# Tuning a nanobody against a GatB/YqeY domain protein

A lone tyrosine is the only aromatic residue in this largely helical site, surrounded by charged, polar and small hydrophobic side chains. The target is a GatB/YqeY domain-containing protein from Candidatus Nomurabacteria, and the binder is a 113-residue nanobody.

Target: MLHEQVKNGVKEAMLAKDAGLLKARRNILAAFTNELVAQKRKPIESLSDEEALKVIERMVKKAKKAIEMFKQGGRADLVAEEEAEIKIFESYLSR

Starting nanobody: DVQLQASGGGSVQAGGSLRLSCVASQNVSSFDSMGWYRQVPGSQRERVALIFGGNTFYAGSVEGRFTISRDNAKNSIYLQMNNLKPEDSAVYYCRAERGRSYWGQGTQVTVSS

A model of the two together, with the target as the first chain:
Amino acid sequence: MLHEQVKNGVKEAMLAKDAGLLKARRNILAAFTNELVAQKRKPIESLSDEEALKVIERMVKKAKKAIEMFKQGGRADLVAEEEAEIKIFESYLSR
Amino acid sequence: DVQLQASGGGSVQAGGSLRLSCVASQNVSSFDSMGWYRQVPGSQRERVALIFGGNTFYAGSVEGRFTISRDNAKNSIYLQMNNLKPEDSAVYYCRAERGRSYWGQGTQVTVSS
Repeated sequence: MLHEQVKNGVKEAMLAKDAGLLKARRNILAAFTNELVAQKRKPIESLSDEEALKVIERMVKKAKKAIEMFKQGGRADLVAEEEAEIKIFESYLSR
Repeated sequence: DVQLQASGGGSVQAGGSLRLSCVASQNVSSFDSMGWYRQVPGSQRERVALIFGGNTFYAGSVEGRFTISRDNAKNSIYLQMNNLKPEDSAVYYCRAERGRSYWGQGTQVTVSS
């Protein structure tokens, strides 16, 4: 189950000392919690795989818009950071 | 029971190449991610390369010099290390993630000037 995979993945990234993976996974997990709250559900519940994938897809769309803004503003350093994080999000959407 | 066996370390002069191998006791395609991490004594472990969801990720310090790959038929992942530098000297560990992390024993890479 994808929600549990991400939750366990936060712990594993922390133990592995993998800062990029940890940051990305924490952002995904926070988005899952926000979705539960938005649906008036308890934060201790789990999203279905379908719901979790939709949340991650929205995160990718939002991050791509941020990349466009950074490119227009000449911030190549911020574009690289966002691109690396998007790749992690997209890795959850692929098999 | 998951076991990972890392090998291929050794001593090489700067500018040289090494290929690390990590053989898994189970199908490497069954893991959510696999990768290579390195540690210098007294420092924190750092990610060198990762395969996750069909994508590869590299530390900035090794980008363009190192290549991670997977061979499903041999249940292995590899790290091709080209143009090695003294700062690449470390113990290299392979890692696989499926619910939890599984770690190989380290293989020492030593790059002399």

All structures and binding changes here are computed, not measured. Numbering runs sequentially along each chain, without an antibody scheme. Each mutant is made from and compared with the reference, the best design so far.

## 1. S101E

The binder's Ser101, in CDR3, hydrogen-bonds to target Glu12 through backbone and side chain. Does S101E show enhanced affinity over the reference?

Prediction: No, greatly diminished. No reliable binding pose emerges, plausibly because the new carboxylate repels Glu12.

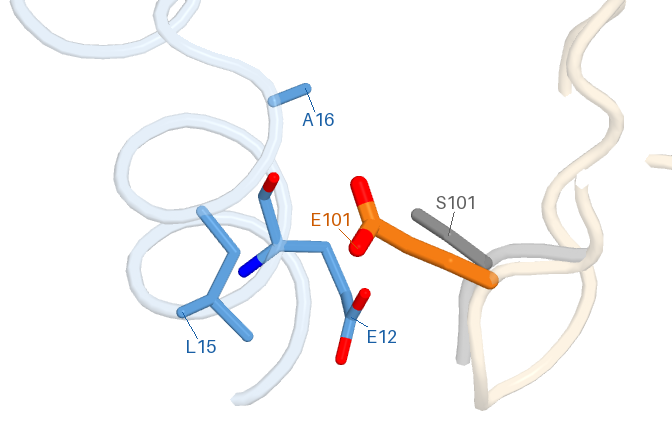
S101E (old side chain gray, new orange) overlaid on the reference pose near target Glu12, Leu15 and Ala16 (blue). These views use one predicted model apiece and draw its polar contacts as dashes; the text follows the consensus of the predictions, so the two can differ.

## 2. G99P

Gly99 in CDR3 only grazes target Asn8 and Glu12. How would you describe the impact of G99P on binding?

Prediction: Strongly negative, most likely. The complex becomes uncertain. So little contact cannot explain this, but proline may forbid a loop shape that glycine allows.

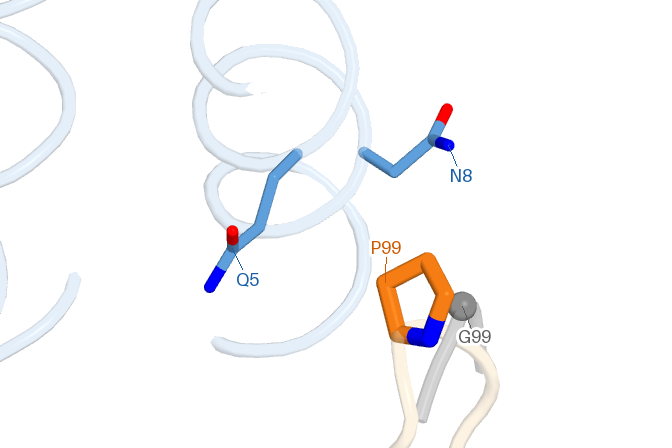
G99P overlaid on the reference pose near target Gln5 and Asn8.

## 3. L50M

Leu50 in CDR2 rests against target Leu21. If the binder carried L50M, would its binding get stronger?

Prediction: Yes, it would get stronger. Met50 keeps the Leu21 contact, while binder Tyr37 loses its packing against target Ala16. The contacts do not explain the gain, though flexible methionine may fit Leu21 more comfortably. This mutant becomes the reference.

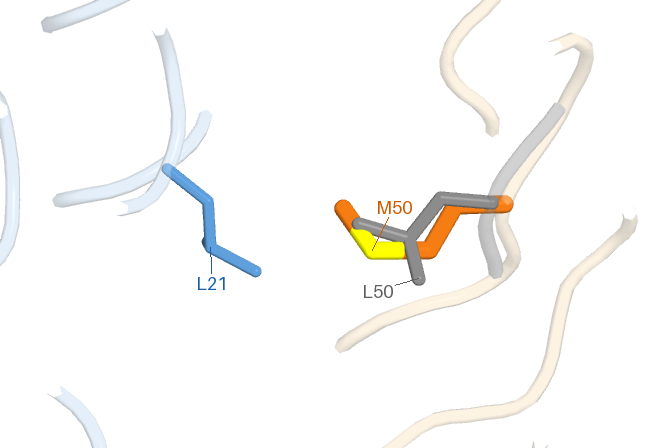
L50M beside target Leu21.

## 4. F52Y

Phe52 in CDR2 lies against target Ser91 and Tyr92, and its backbone hydrogen-bonds to Ser91. Does F52Y do anything to binding at all?

Prediction: Yes, it weakens it severely. The model finds no convincing pose. The added hydroxyl may lack room or a polar partner.

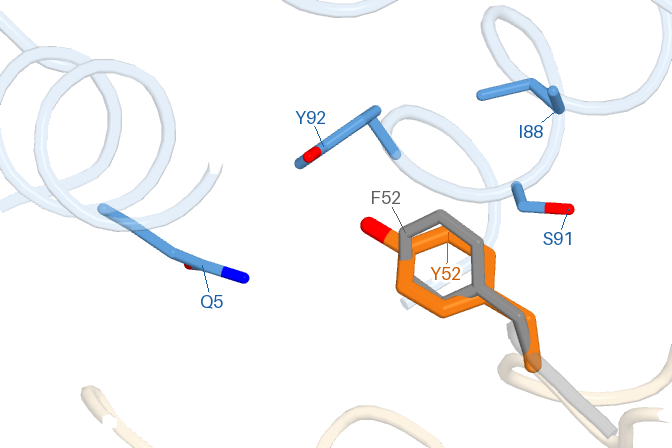
F52Y overlaid on the reference pose near target Ile88, Ser91 and Tyr92.

## 5. R95T

The binder's Arg95, in CDR3, touches target Ala16 and sits near the like-charged target Arg25. Does R95T give the target a stronger partner?

Prediction: No, a much weaker one. The repelling charge is gone, yet no dependable pose remains. Arginine's long chain may matter more, by covering Ala16 or supporting the loop.

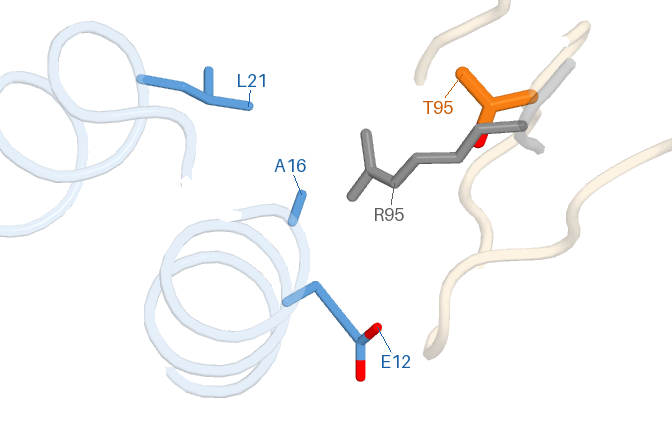
R95T with target Glu12, Ala16 and Leu21.

## 6. D32Y

In the reference, Asp32 of CDR1 hydrogen-bonds to target Gln5. Does D32Y show enhanced affinity?

Prediction: No, sharply diminished. The binder cannot be placed with confidence. A bulky, neutral ring probably suits this polar spot poorly.

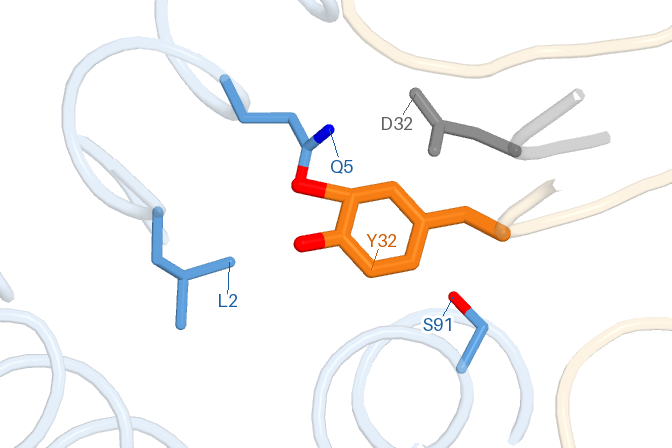
D32Y with target Leu2, Gln5 and Ser91.

## 7. F57W

Phe57 in CDR2 packs against target Lys87 and Ile88. How would you describe the impact of F57W on binding?

Prediction: Very negative, most likely. No trustworthy pose results. Tryptophan's double ring may be too large for this patch of helix.

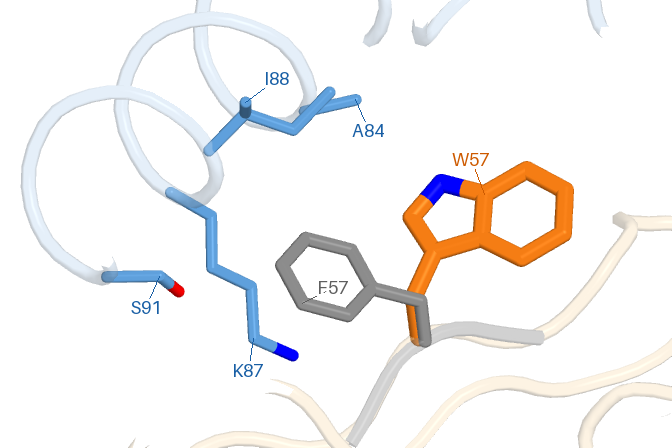
F57W overlaid on the reference pose near target Ala84, Lys87, Ile88 and Ser91.

## 8. G53S

Gly53 in CDR2 makes a backbone hydrogen bond to target Ser94. If the binder carried G53S, would its binding get stronger?

Prediction: No, it would weaken greatly instead. The pose becomes doubtful, suggesting that this turn needs glycine's backbone freedom or close approach.

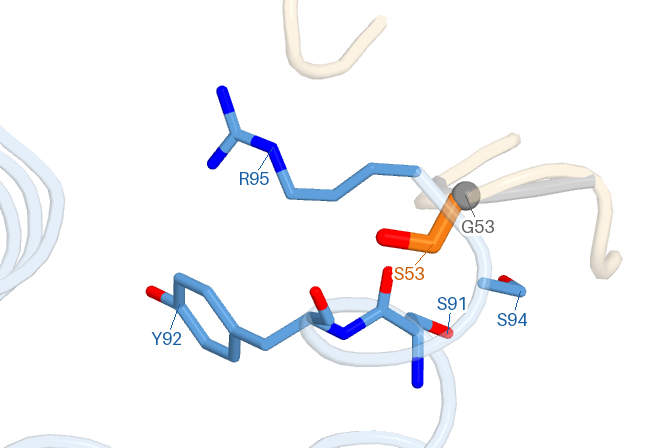
G53S overlaid on the reference pose near target Ser91, Tyr92, Ser94 and Arg95.

## 9. S101K

Binder Ser101 still holds its hydrogen bonds to target Glu12. Does S101K do anything to binding?

Prediction: Yes, it weakens it badly. The binder adopts a different pose, in which Lys101 merely brushes target Asp77. The opposite charge does not secure Glu12, perhaps because the binder's Arg95 and the target's Arg25 make the area unwelcoming to another cation.

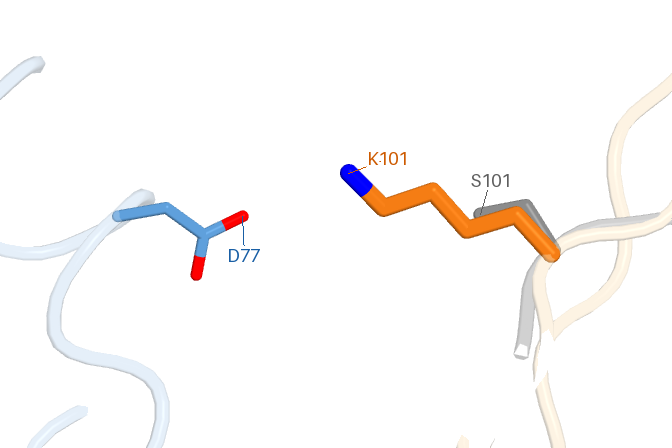
S101K near target Asp77, with the two binders superimposed.

## 10. F52L

The ring of binder Phe52 covers target Ser91 and Tyr92. Does F52L offer the target a stronger partner than the reference?

Prediction: No, a far weaker one. Leu52 touches Ile88 and Ser91 but misses Tyr92. Hydrogen bonds to the target vanish at binder positions 52, 53 and 55, so the ring probably helps seat the whole loop.

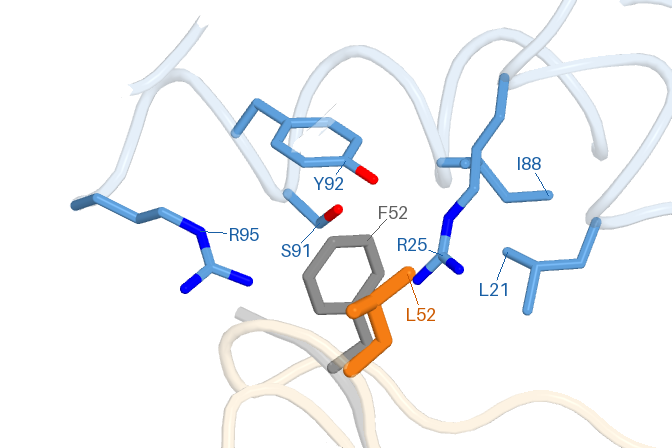
F52L with target Ile88, Ser91 and Tyr92.

## 11. F52D

Binder Phe52 offers target Ser91 and Tyr92 an uncharged, aromatic face. Does F52D show enhanced affinity?

Prediction: No, diminished. Asp52 touches Ser91, and both it and binder Asp32 form salt bridges with target Arg95. However, the Tyr92 contact goes, as do binder Met50's packing on Leu21 and the hydrogen bonds from binder positions 52 and 55 to Ser91. The charge pairs seem to compensate only partly.

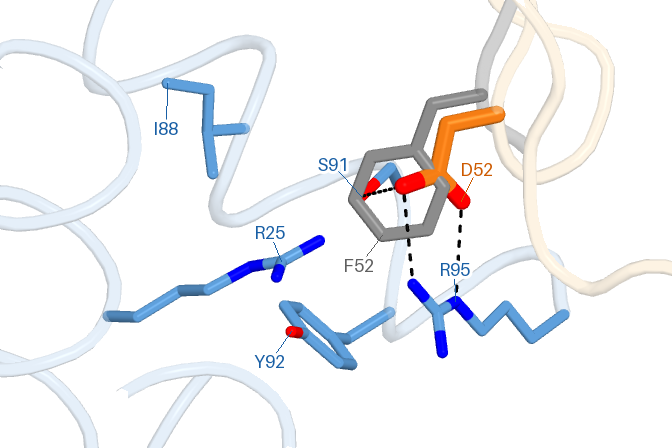
F52D with target Ser91, Tyr92 and Arg95.

## 12. F52I

Binder Phe52 meets target Ser91 and Tyr92 with a flat side chain. How would you describe the impact of F52I on binding?

Prediction: Strongly negative, most likely. No credible pose is found. Together with the leucine result, this suggests that hydrophobicity cannot substitute for phenylalanine's shape.

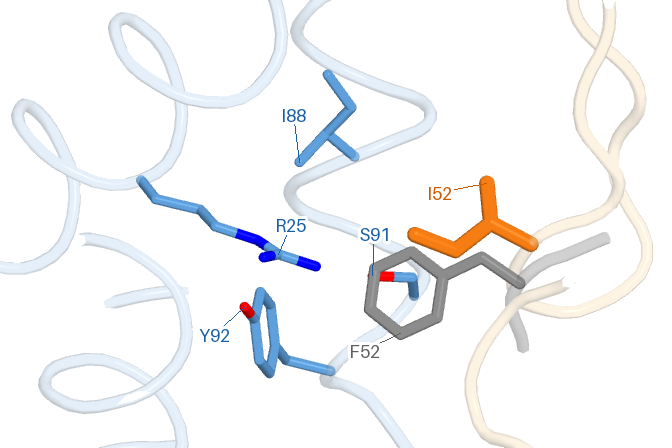
F52I with target Arg25, Ile88, Ser91 and Tyr92.

## 13. F57V

Binder Phe57 spans target Lys87 and Ile88. If the binder carried F57V, would its binding get stronger?

Prediction: No, it would become much weaker. The arrangement of the complex is unresolved. Valine is probably too short to cover both residues, and since tryptophan also fares badly, the size requirement looks narrow.

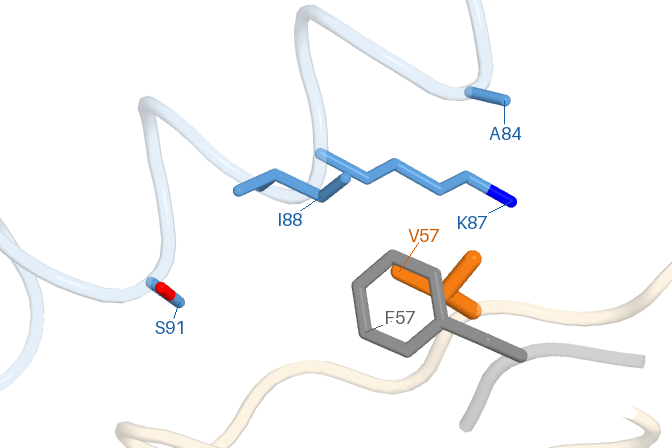
F57V with target Ala84, Lys87, Ile88 and Ser91.

## 14. S101F

The small, polar binder Ser101 engages only target Glu12. Does S101F do anything to binding?

Prediction: Yes, it strengthens it. Phe101 keeps the backbone hydrogen bond and packs against Glu12 and Ala16. Binder Gln44 now touches target Lys17, binder Arg100 touches Glu12, and binder Arg95 no longer crowds target Arg25. The ring likely covers nonpolar helix surface that serine leaves exposed. This mutant, carrying L50M + S101F, becomes the reference.

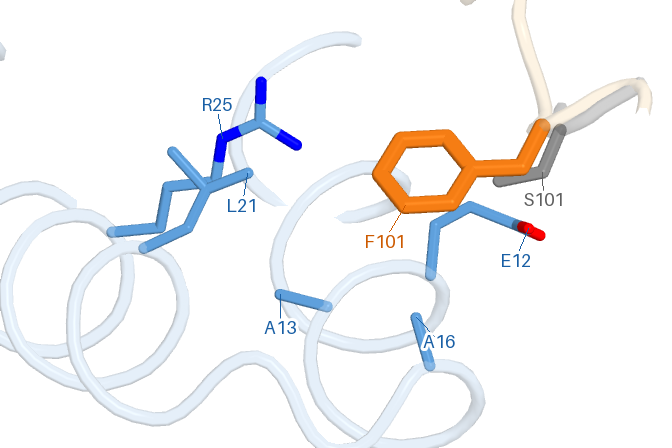
S101F with target Glu12, Ala13, Ala16, Leu21 and Arg25.

## 15. F101L

Binder Phe101 lies over target Glu12 and Ala16, with a backbone hydrogen bond to Glu12. Does F101L give the target a stronger partner?

Prediction: No, a much weaker one. The model cannot settle on a pose. Branched leucine apparently cannot reproduce the ring's broad, flat contact.

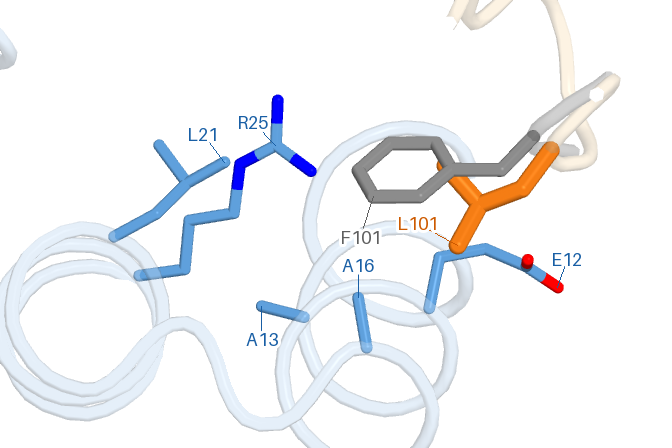
F101L overlaid on the reference pose near target Glu12, Ala13 and Ala16.

## 16. G53L

Binder Gly53 reaches target Ser94 through its backbone alone. Does G53L show enhanced affinity over the reference?

Prediction: No, greatly diminished. Leu53 packs against target Ser91, Tyr92 and Arg95, but the Ser94 hydrogen bond disappears. As with serine, adding a side chain probably disturbs the turn, and extra contacts do not make up for it.

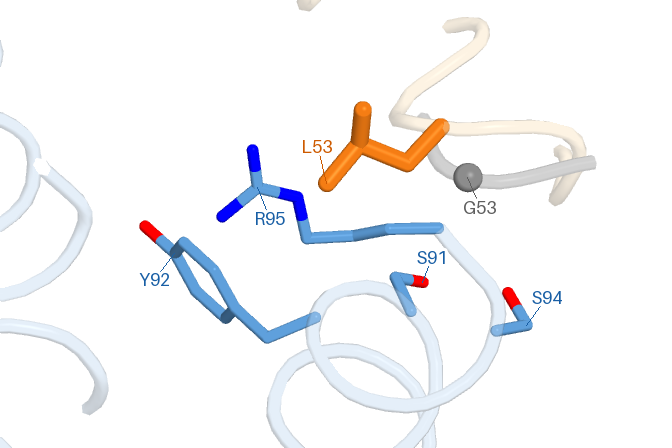
G53L with target Ser91, Tyr92, Ser94 and Arg95.

## 17. F101Y

Binder Phe101 presents a nonpolar ring to target Glu12 and Ala16. How would you describe the impact of F101Y on binding?

Prediction: Very negative, most likely. Tyr101 retains that packing and hydrogen-bonds to target Arg25, while binder Gly99 gains a backbone bond to target Asn8. Lost are position 101's backbone bond to Glu12 and the packing of binder Tyr37 on Asp18 and binder Arg100 on Glu12. Accommodating the hydroxyl may shift the loop unfavorably.

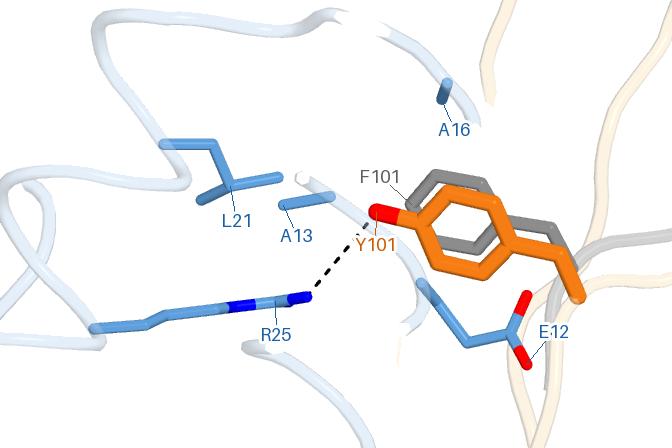
F101Y with target Glu12, Ala16 and Arg25.

## 18. R100I

Arg100 in CDR3 leans against target Glu12. If the binder carried R100I, would its binding get stronger?

Prediction: No, it would weaken drastically instead. Ile100 makes no lasting contact with the target. It probably lacks the reach, and perhaps the positive charge, that suit arginine to this acidic neighbor.

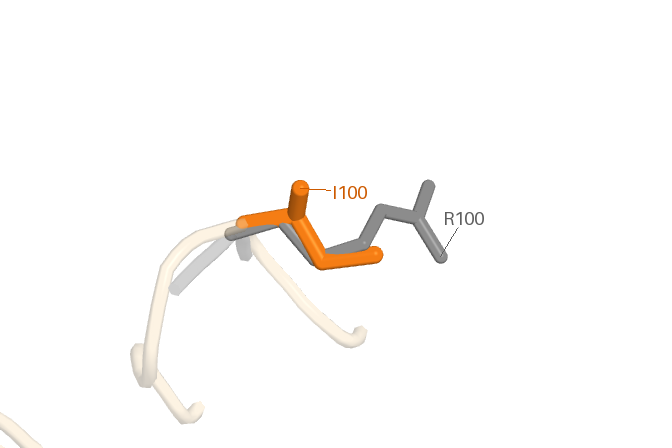
R100I with the two binders superimposed and no target residue close enough to draw.

## What does this target want from a binder?

The best design overall carries L50M + S101F. It has a confidently modelled interface and is predicted to bind far better than the starting nanobody.

Final nanobody: DVQLQASGGGSVQAGGSLRLSCVASQNVSSFDSMGWYRQVPGSQRERVAMIFGGNTFYAGSVEGRFTISRDNAKNSIYLQMNNLKPEDSAVYYCRAERGRFYWGQGTQVTVSS

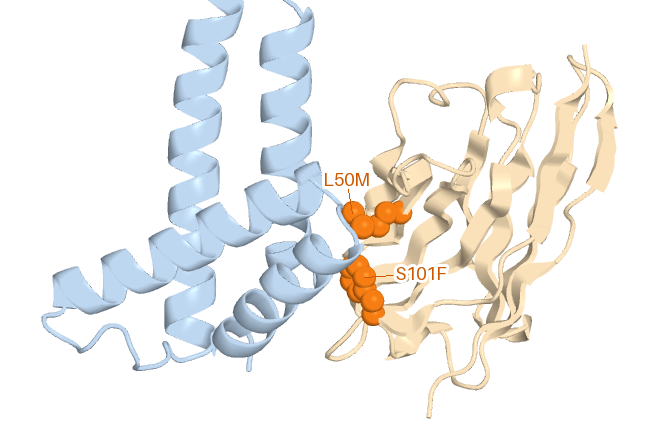
The final complex, with the target pale blue, the binder pale orange and the changed side chains as orange spheres.

The predictions favor three binder phenylalanines laid against target helices: Phe52 on Ser91 and Tyr92, Phe57 on Lys87 and Ile88, and Phe101 on Glu12 and Ala16. They also favor methionine at position 50 against target Leu21, glycine at 53 and 99, and arginine at 95 and 100.

Charge pairs complete the modelled interface, joining binder Asp32 to target Arg95, binder Arg47 to target Asp18, and binder Glu97 to target Arg25. Of these binder positions only 32 is tested, and there aspartate is preferred to tyrosine. Binder Tyr37, Gln44, Asn55, Thr56 and Trp103 supply further untested contacts.

The predictions argue against enlarging or shrinking the three rings, adding side chains at the two glycines, and placing a charge at position 101. They also caution against trading a well-fitted phenylalanine for a new hydrogen bond or salt bridge, since neighboring contacts can be lost in the exchange.